Reshaping a nanobody against a RelE/ParE family toxin

The starting design is a 126-residue nanobody that rests its CDR3 loop against a type II toxin-antitoxin system RelE/ParE family toxin from Planctomycetia. The structures and binding outcomes described here all come from prediction, and none has been measured.

Target sequence: MKYEVVLSLEAVEDVLRITITSQAKAEVVKAAKQIQEALCDDPAGAGEHLSEGLYFIDREPLRGFYTIDKDEMTVEIVQVKLV

Starting nanobody: DVQLVESGGGLVQAGGSLRVSCAASGRDDDLDVMGWFRQAPGKEREFVAAIKVSGGTTYYADSVKGRFTISRDSAKNTVYLQMNSLKPEDTAVYYCAASELNFKNAVESPRVYLYWGQGTQVTVSS

The two are predicted to dock like this:
Amino acid sequence: MKYEVVLSLEAVEDVLRITITSQAKAEVVKAAKQIQEALCDDPAGAGEHLSEGLYFIDREPLRGFYTIDKDEMTVEIVQVKLV
Amino acid sequence: DVQLVESGGGLVQAGGSLRVSCAASGRDDDLDVMGWFRQAPGKEREFVAAIKVSGGTTYYADSVKGRFTISRDSAKNTVYLQMNSLKPEDTAVYYCAASELNFKNAVESPRVYLYWGQGTQVTVSS
Repeated sequence: MKYEVVLSLEAVEDVLRITITSQAKAEVVKAAKQIQEALCDDPAGAGEHLSEGLYFIDREPLRGFYTIDKDEMTVEIVQVKLV
Repeated sequence: DVQLVESGGGLVQAGGSLRVSCAASGRDDDLDVMGWFRQAPGKEREFVAAIKVSGGTTYYADSVKGRFTISRDSAKNTVYLQMNSLKPEDTAVYYCAASELNFKNAVESPRVYLYWGQGTQVTVSS
């Protein structure tokens, strides 16, 4: 049973902004990909619960914030920040 | 970094066919989506077609559906746009776009694509 992990438009813009200002652009994009891959099987277990319906997961240098829709079997990454 | 290079543009008569291609290089083995946009003089850049690397799902703008076919070489990160039954309104610069990031229900938005090519001119004469 696999979740589809997608980034919202806002999260994509976050990654783009971080990438533009980073000296390690490839590491930023790789971390974003790693976050997506980590959330496919057990998104509630892979990250940490932050508040009702909201989770986060770190893959250096990024923290991804995401929601889980069990009915659609989707994970949406709604925000990304540097950690 | 990923670099996209388009080729295959040119001049063709209405009703004719043309194939454009986009070769990705650099760190291109993690791409998740590739697509085509076009921009005619004085108009905004518009979505043409996209293909997801995983699963091969294709998306088309209504204006090209049934006439254009996007495909991908599974051995390389190269995509093709076969354009049949061309019309003068298809005249534009065609841009290749790509991203490593998965996004749903937004493939038509240029804002979700991280990489862009320089464009190739397609001109359809009447």

Numbering runs sequentially along each chain, with no antibody scheme. The nanobody's Asn102 hydrogen bonds to the backbone of a target strand at Val5 and Leu7. Nearby, its Leu101, Phe103, Val112 and Leu114 cover a largely helical hydrophobic patch, and its Arg111 forms a salt bridge with target Glu13. Each design below makes replacements in the nanobody and is compared with the template, the best design so far.

What does Asp32Glu + Leu101Pro + Val112Leu do? Asp32, in CDR1, has no steady contact, Leu101 lies against target Leu7, Val15 and Ala32, and Val112 meets target Leu9.

Result: Predicted affinity falls, and no reliable pose emerges. Proline may distort the loop, but the three effects cannot be separated.

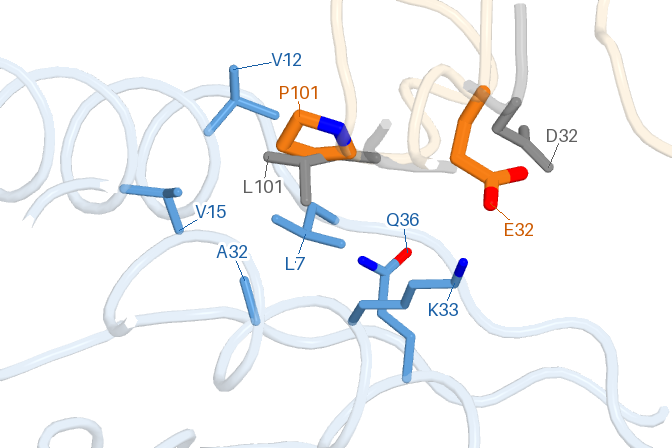
Leu101Pro and Asp32Glu near target Leu7, Val15, Ala32 and Gln36, with old side chains gray, new ones orange and target residues blue. These views use one predicted model apiece and draw its polar contacts as dashes; some don't hold up in repeat predictions, and the text doesn't count them.

How does Lys104Ser fare, given that Lys104 rests on target Val6?

Result: Predicted affinity is about the same, and the template stays. Serine hydrogen bonds to target Glu4, perhaps offsetting the lost packing.

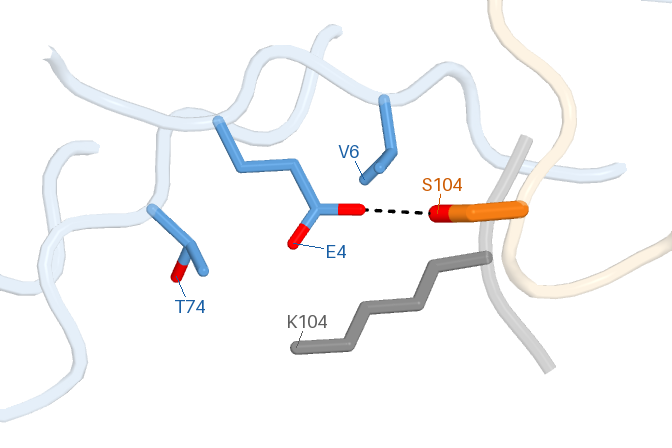
Lys104Ser with target Glu4, Val6 and Thr74.

What about Asp32Tyr + Leu101Phe + Phe103Ile? Asp32 is free, Leu101 touches target Leu7, Val15 and Ala32, and Phe103 covers target Val12.

Result: This design outperforms in silico and becomes the template. Phe101 keeps leucine's partners and adds target Val12, while Ile103 grazes target Leu7 and Val12, and Tyr32 brushes target Gln36. The nanobody's Asp30 also gains a salt bridge to target Lys33. The ring at 101 may fill the patch better, though no replacement can take sole credit.

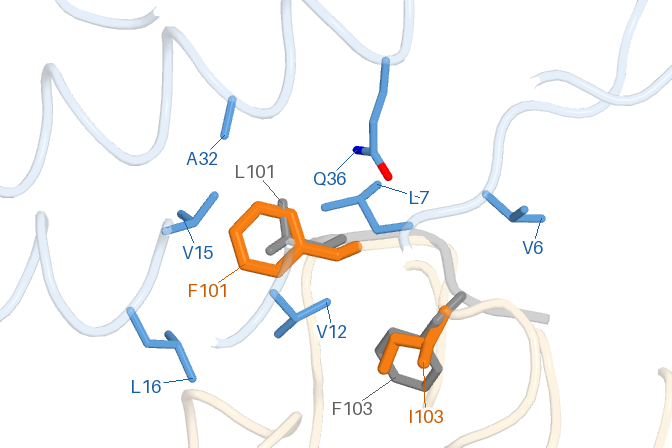
Leu101Phe and Phe103Ile among target Leu7, Val12, Val15, Leu16 and Ala32.

Val112 now sits against target Val12. What happens with Val112Ile?

Result: The replacement is expected to enhance affinity and is carried forward. Isoleucine still touches target Val12, while Phe101 shifts from target Ala32 to Leu16 and Ile103 reaches target Leu9. The extra carbon may help its neighbors settle.

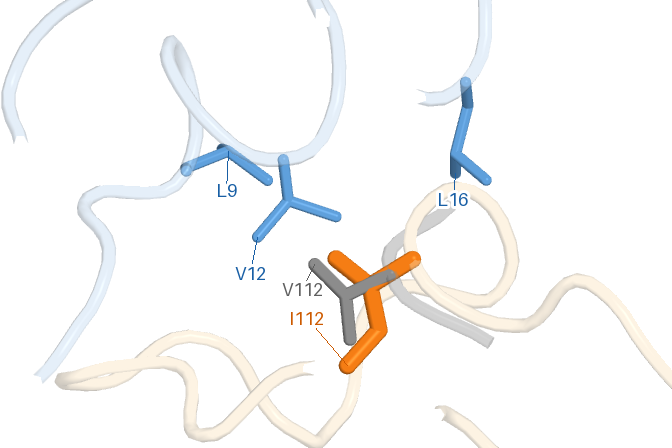
Val112Ile with target Leu9, Val12 and Leu16.

Ser99 has no lasting contact with the toxin. Does Ser99Leu matter?

Result: Predicted affinity rises, and Leu99 joins the template. It only skims target Val12, but Tyr32 now packs against target Gln36, and Phe101 moves from target Val12 and Leu16 to Ala32 and Lys33. The benefit may come indirectly, through loop shape.

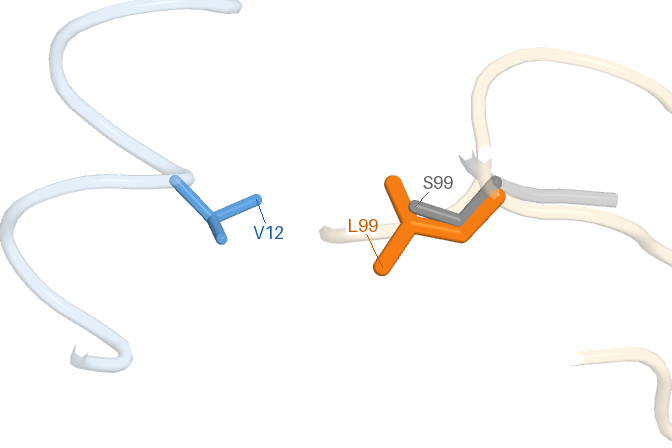
Ser99Leu beside target Val12.

And Thr57Ser, at a CDR2 position with no steady hold on the target?

Result: Predicted affinity barely moves, so the template stands. Serine makes no steady contact either.

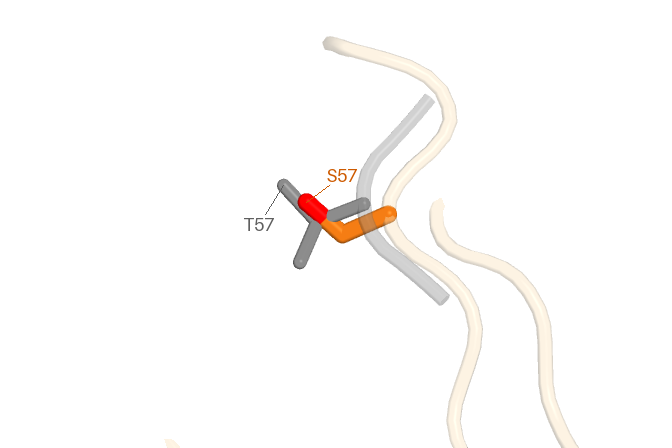
Thr57Ser, with no target residue close enough to draw.

How does Tyr32Thr + Asn102Ile + Lys104Glu compare? Tyr32 hydrogen bonds to target Gln36, and Asn102 engages target Glu4 through Leu7 as well as Gln36. Lys104 by now packs on target Val6, pairs backbones with Leu7 and forms a salt bridge with Glu76.

Result: The combination is predicted to destabilize the complex severely, leaving no dependable pose. Lost hydrogen bonds and a negative charge facing target Glu76 could both contribute.

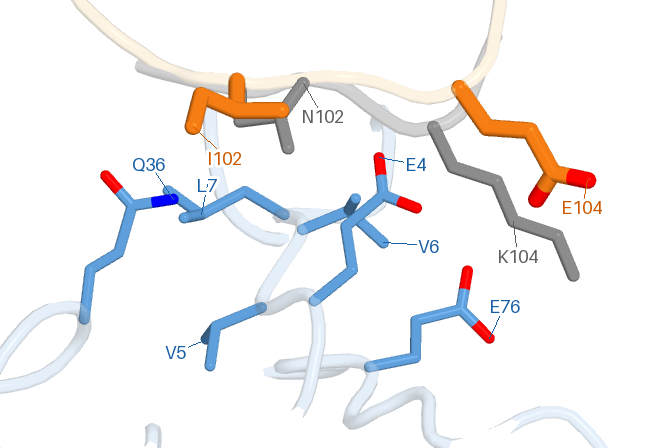
Asn102Ile and Lys104Glu near target Glu4, Val5, Val6, Leu7 and Glu76.

What does Lys104Ser do in this template, where lysine touches target Val6, Leu7 and Glu76?

Result: This time it is expected to reduce affinity. Serine keeps the Val6 and Leu7 contacts but offers Glu76 only a hydrogen bond. The earlier lysine had no salt bridge to lose, which probably explains the difference.

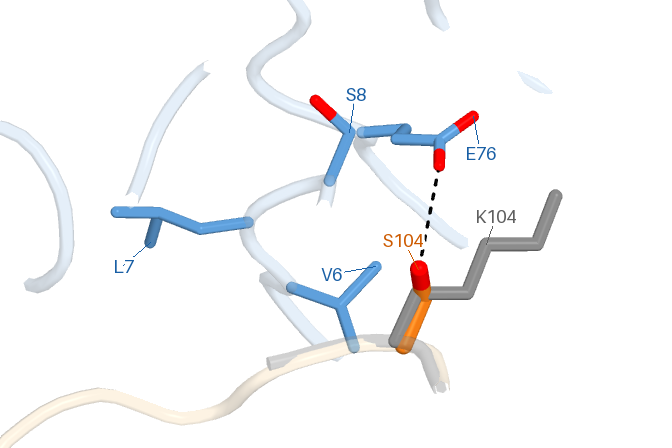
Lys104Ser with target Val6, Leu7, Ser8 and Glu76.

What follows from Asn102Phe? Asparagine here hydrogen bonds to target Glu4, Val5, Leu7 and Gln36 and rests on Val6.

Result: Predicted affinity drops steeply, and the nanobody has no convincing placement. A phenyl ring cannot supply the amide's hydrogen bonds and may be too bulky beside the strand.

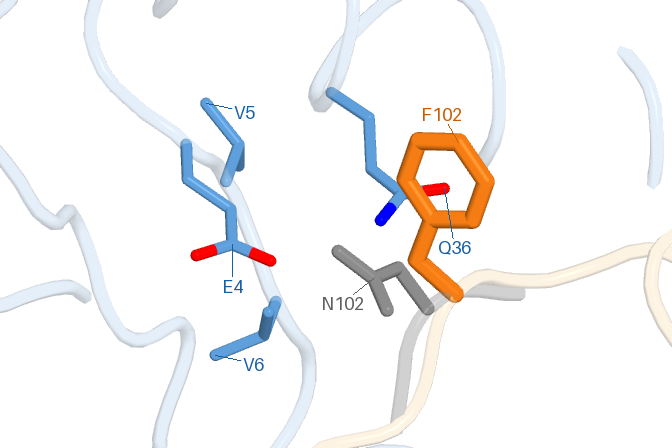
Asn102Phe near target Glu4, Val5, Val6 and Gln36.

How about Lys104Met, an uncharged chain of similar length in place of the lysine touching target Val6, Leu7 and Glu76?

Result: It underperforms badly in silico. Methionine preserves the packing and backbone bond but loses the salt bridge. Unlike serine, it offers Glu76 no hydrogen bond either, so the acid seems to need a polar partner, ideally a positive one.

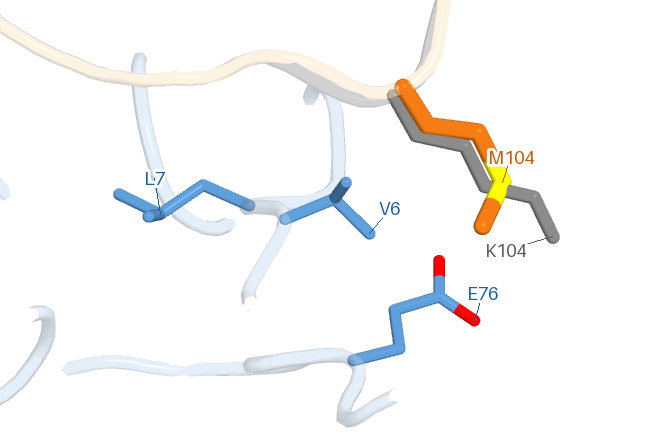
Lys104Met with target Val6, Leu7 and Glu76.

Ile112 leans on target Val12. What does its isomer do, in Ile112Leu?

Result: Predicted affinity falls sharply. Leucine touches both target Leu9 and Val12, so contacts do not explain the loss. Isoleucine's branching close to the backbone may suit the loop better.

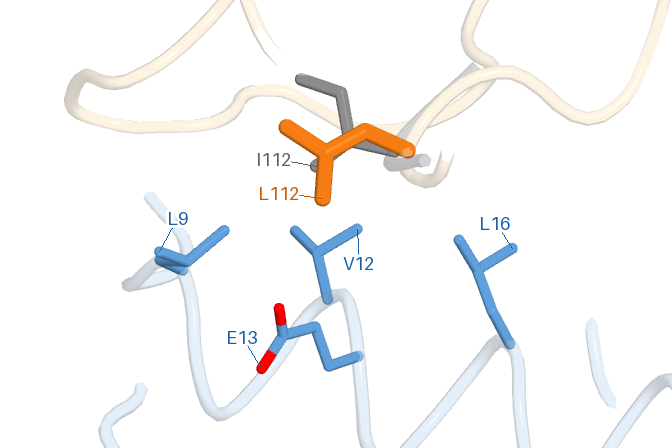
Ile112Leu with target Leu9, Val12, Glu13 and Leu16.

Ala106 touches target Leu9. What is the effect of Ala106Gly?

Result: The two designs are about level in silico, and alanine stays. Glycine hardly reaches Leu9, suggesting that the methyl group contributes little.

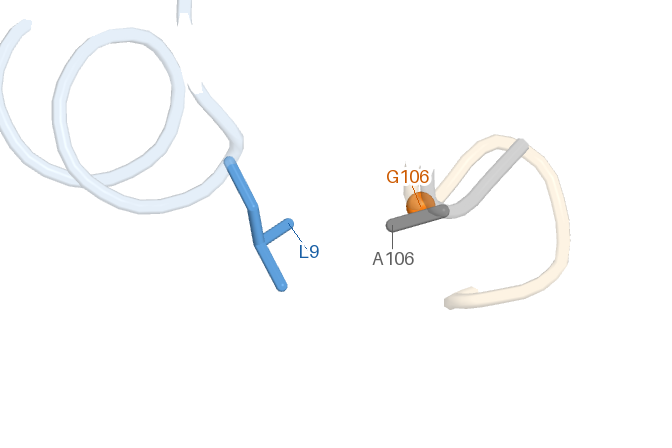
Ala106Gly beside target Leu9.

Where does Phe101Tyr + Ala106Ile + Ile112Val lead? Phe101 contacts target Leu7, Val15, Ala32 and Lys33, Ala106 meets target Leu9, and Ile112 meets target Val12.

Result: Together they are expected to reduce affinity greatly. Most of that packing survives, but Tyr101 misses target Lys33, Ile103 leaves target Leu9, and Lys104 loses its backbone bond to target Leu7. A hydroxyl in a greasy pocket may be costly, though the design also reverses the earlier gain at 112.

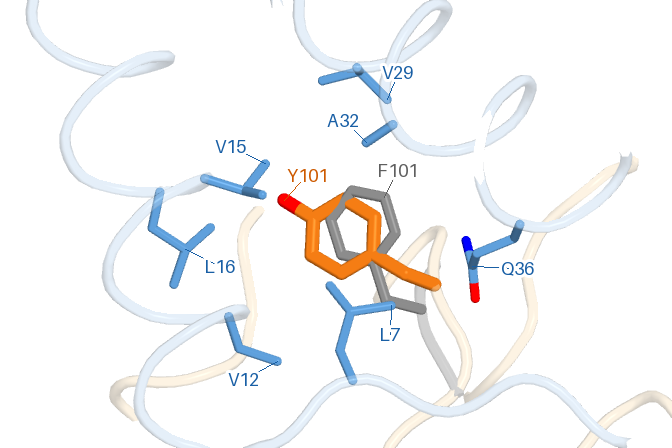
Phe101Tyr among target Leu7, Val12, Val15, Leu16 and Ala32.

Ser109 makes no regular contact with the target. What does Ser109Lys bring?

Result: It is predicted to stabilize the complex and enters the template. Lysine packs against target Leu9 with no salt bridge, so its long hydrocarbon stem is the likely asset.

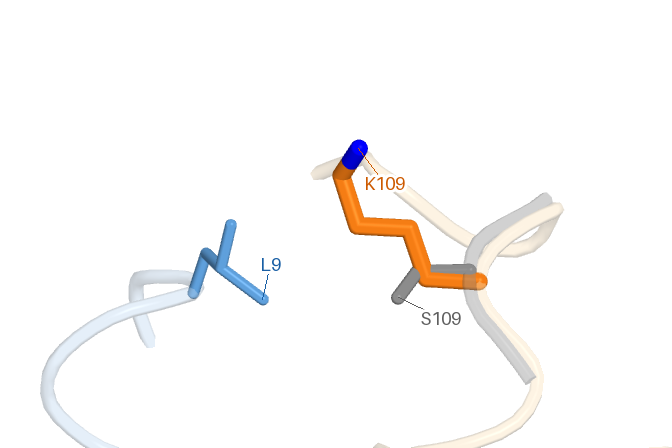
Ser109Lys beside target Leu9.

What happens with Lys104Pro, at the residue linking to target Val6, Leu7 and Glu76?

Result: Predicted affinity plunges. Only the Val6 contact remains. Proline has neither a charge for Glu76 nor a backbone NH to donate, which likely accounts for the lost bond to Leu7.

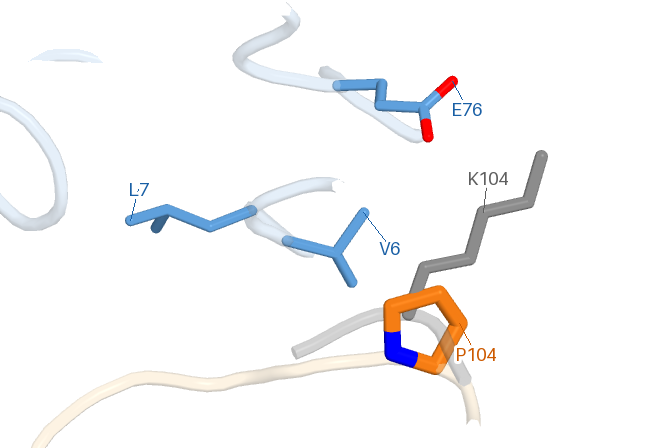
Lys104Pro with target Val6, Leu7 and Glu76.

Ile103 spans target Leu9 and Val12. How does Ile103Val perform?

Result: It underperforms in silico. Valine keeps Val12 but appears too short for Leu9, and Tyr32 also loses its hydrogen bond to target Gln36.

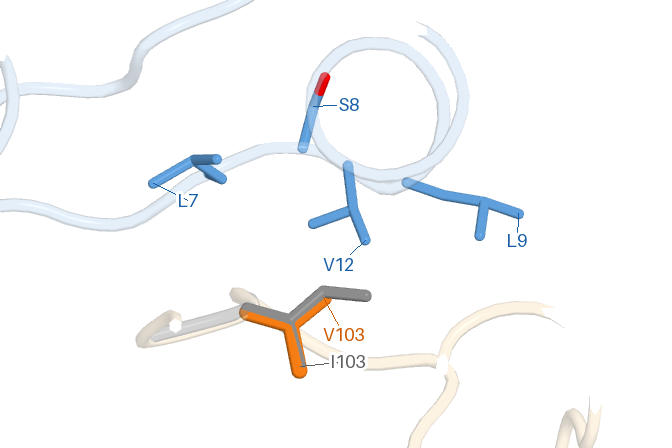
Ile103Val with target Leu7, Ser8, Leu9 and Val12.

Leu114 lies on target Leu16. What comes of Leu114Met?

Result: Predicted affinity rises, making this the new template. Methionine holds Leu16 and adds target Val29, probably because its longer, flexible chain can reach both helices.

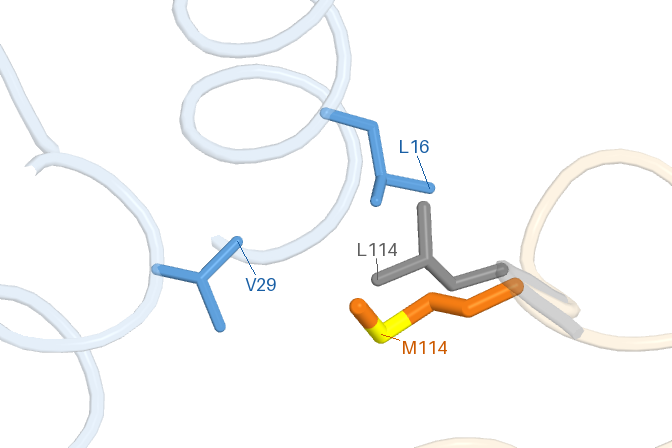
Leu114Met with target Leu16 and Val29.

How does Asn102Phe behave in this template, where asparagine hydrogen bonds to target Val5, Leu7 and Gln36?

Result: It is again predicted to destabilize the complex strongly. Phenylalanine rests on target Val6 and keeps the backbone pairing with Leu7, but the bonds to Val5 and Gln36 vanish, and Tyr32 lets go of Gln36 too. Added packing seems a poor substitute for this polar network.

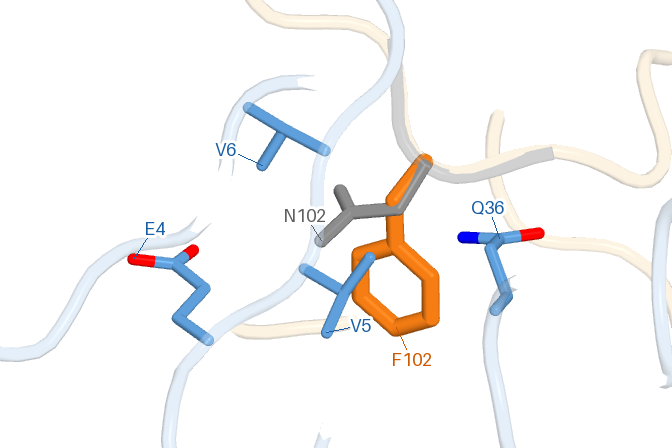
Asn102Phe near target Glu4, Val5, Val6 and Gln36.

The best design overall carries Asp32Tyr + Ser99Leu + Leu101Phe + Phe103Ile + Ser109Lys + Val112Ile + Leu114Met. It far outperforms the starting nanobody in silico, and its interface is predicted with confidence.

Final nanobody: DVQLVESGGGLVQAGGSLRVSCAASGRDDDLYVMGWFRQAPGKEREFVAAIKVSGGTTYYADSVKGRFTISRDSAKNTVYLQMNSLKPEDTAVYYCAALEFNIKNAVEKPRIYMYWGQGTQVTVSS

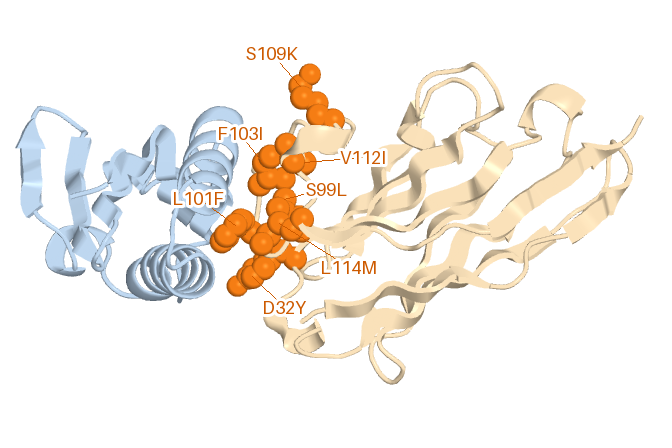
The final complex, with the target pale blue, the nanobody pale orange and side chains that differ from the start as orange spheres.

For this toxin, the predictions favor polar anchors along the strand. Nanobody position 102 wants asparagine, which bonds to the backbone of target Val5. Position 104 wants lysine once it can reach target Glu76, along with a backbone able to pair with target Leu7.

Over the helices, the predictions favor closely fitted hydrophobic side chains: isoleucine at 103 and 112 for target Leu9 and Val12, methionine at 114 for target Leu16 and Val29, leucine at 99, and lysine's stem at 109. Phe101, against target Leu7, Val15 and Ala32, and Tyr32, against target Gln36, belong to the favored set, though neither was tested alone. Around the edge, the model pairs nanobody Asp30 and Glu100 with target Lys33, and nanobody Arg111 with target Glu13.

Small trims at nanobody positions 57 and 106 make little predicted difference. The replacements to avoid, by these predictions, are a bulky hydrophobe at 102, loss of the charge or backbone bond at 104, valine at 103 and leucine at 112.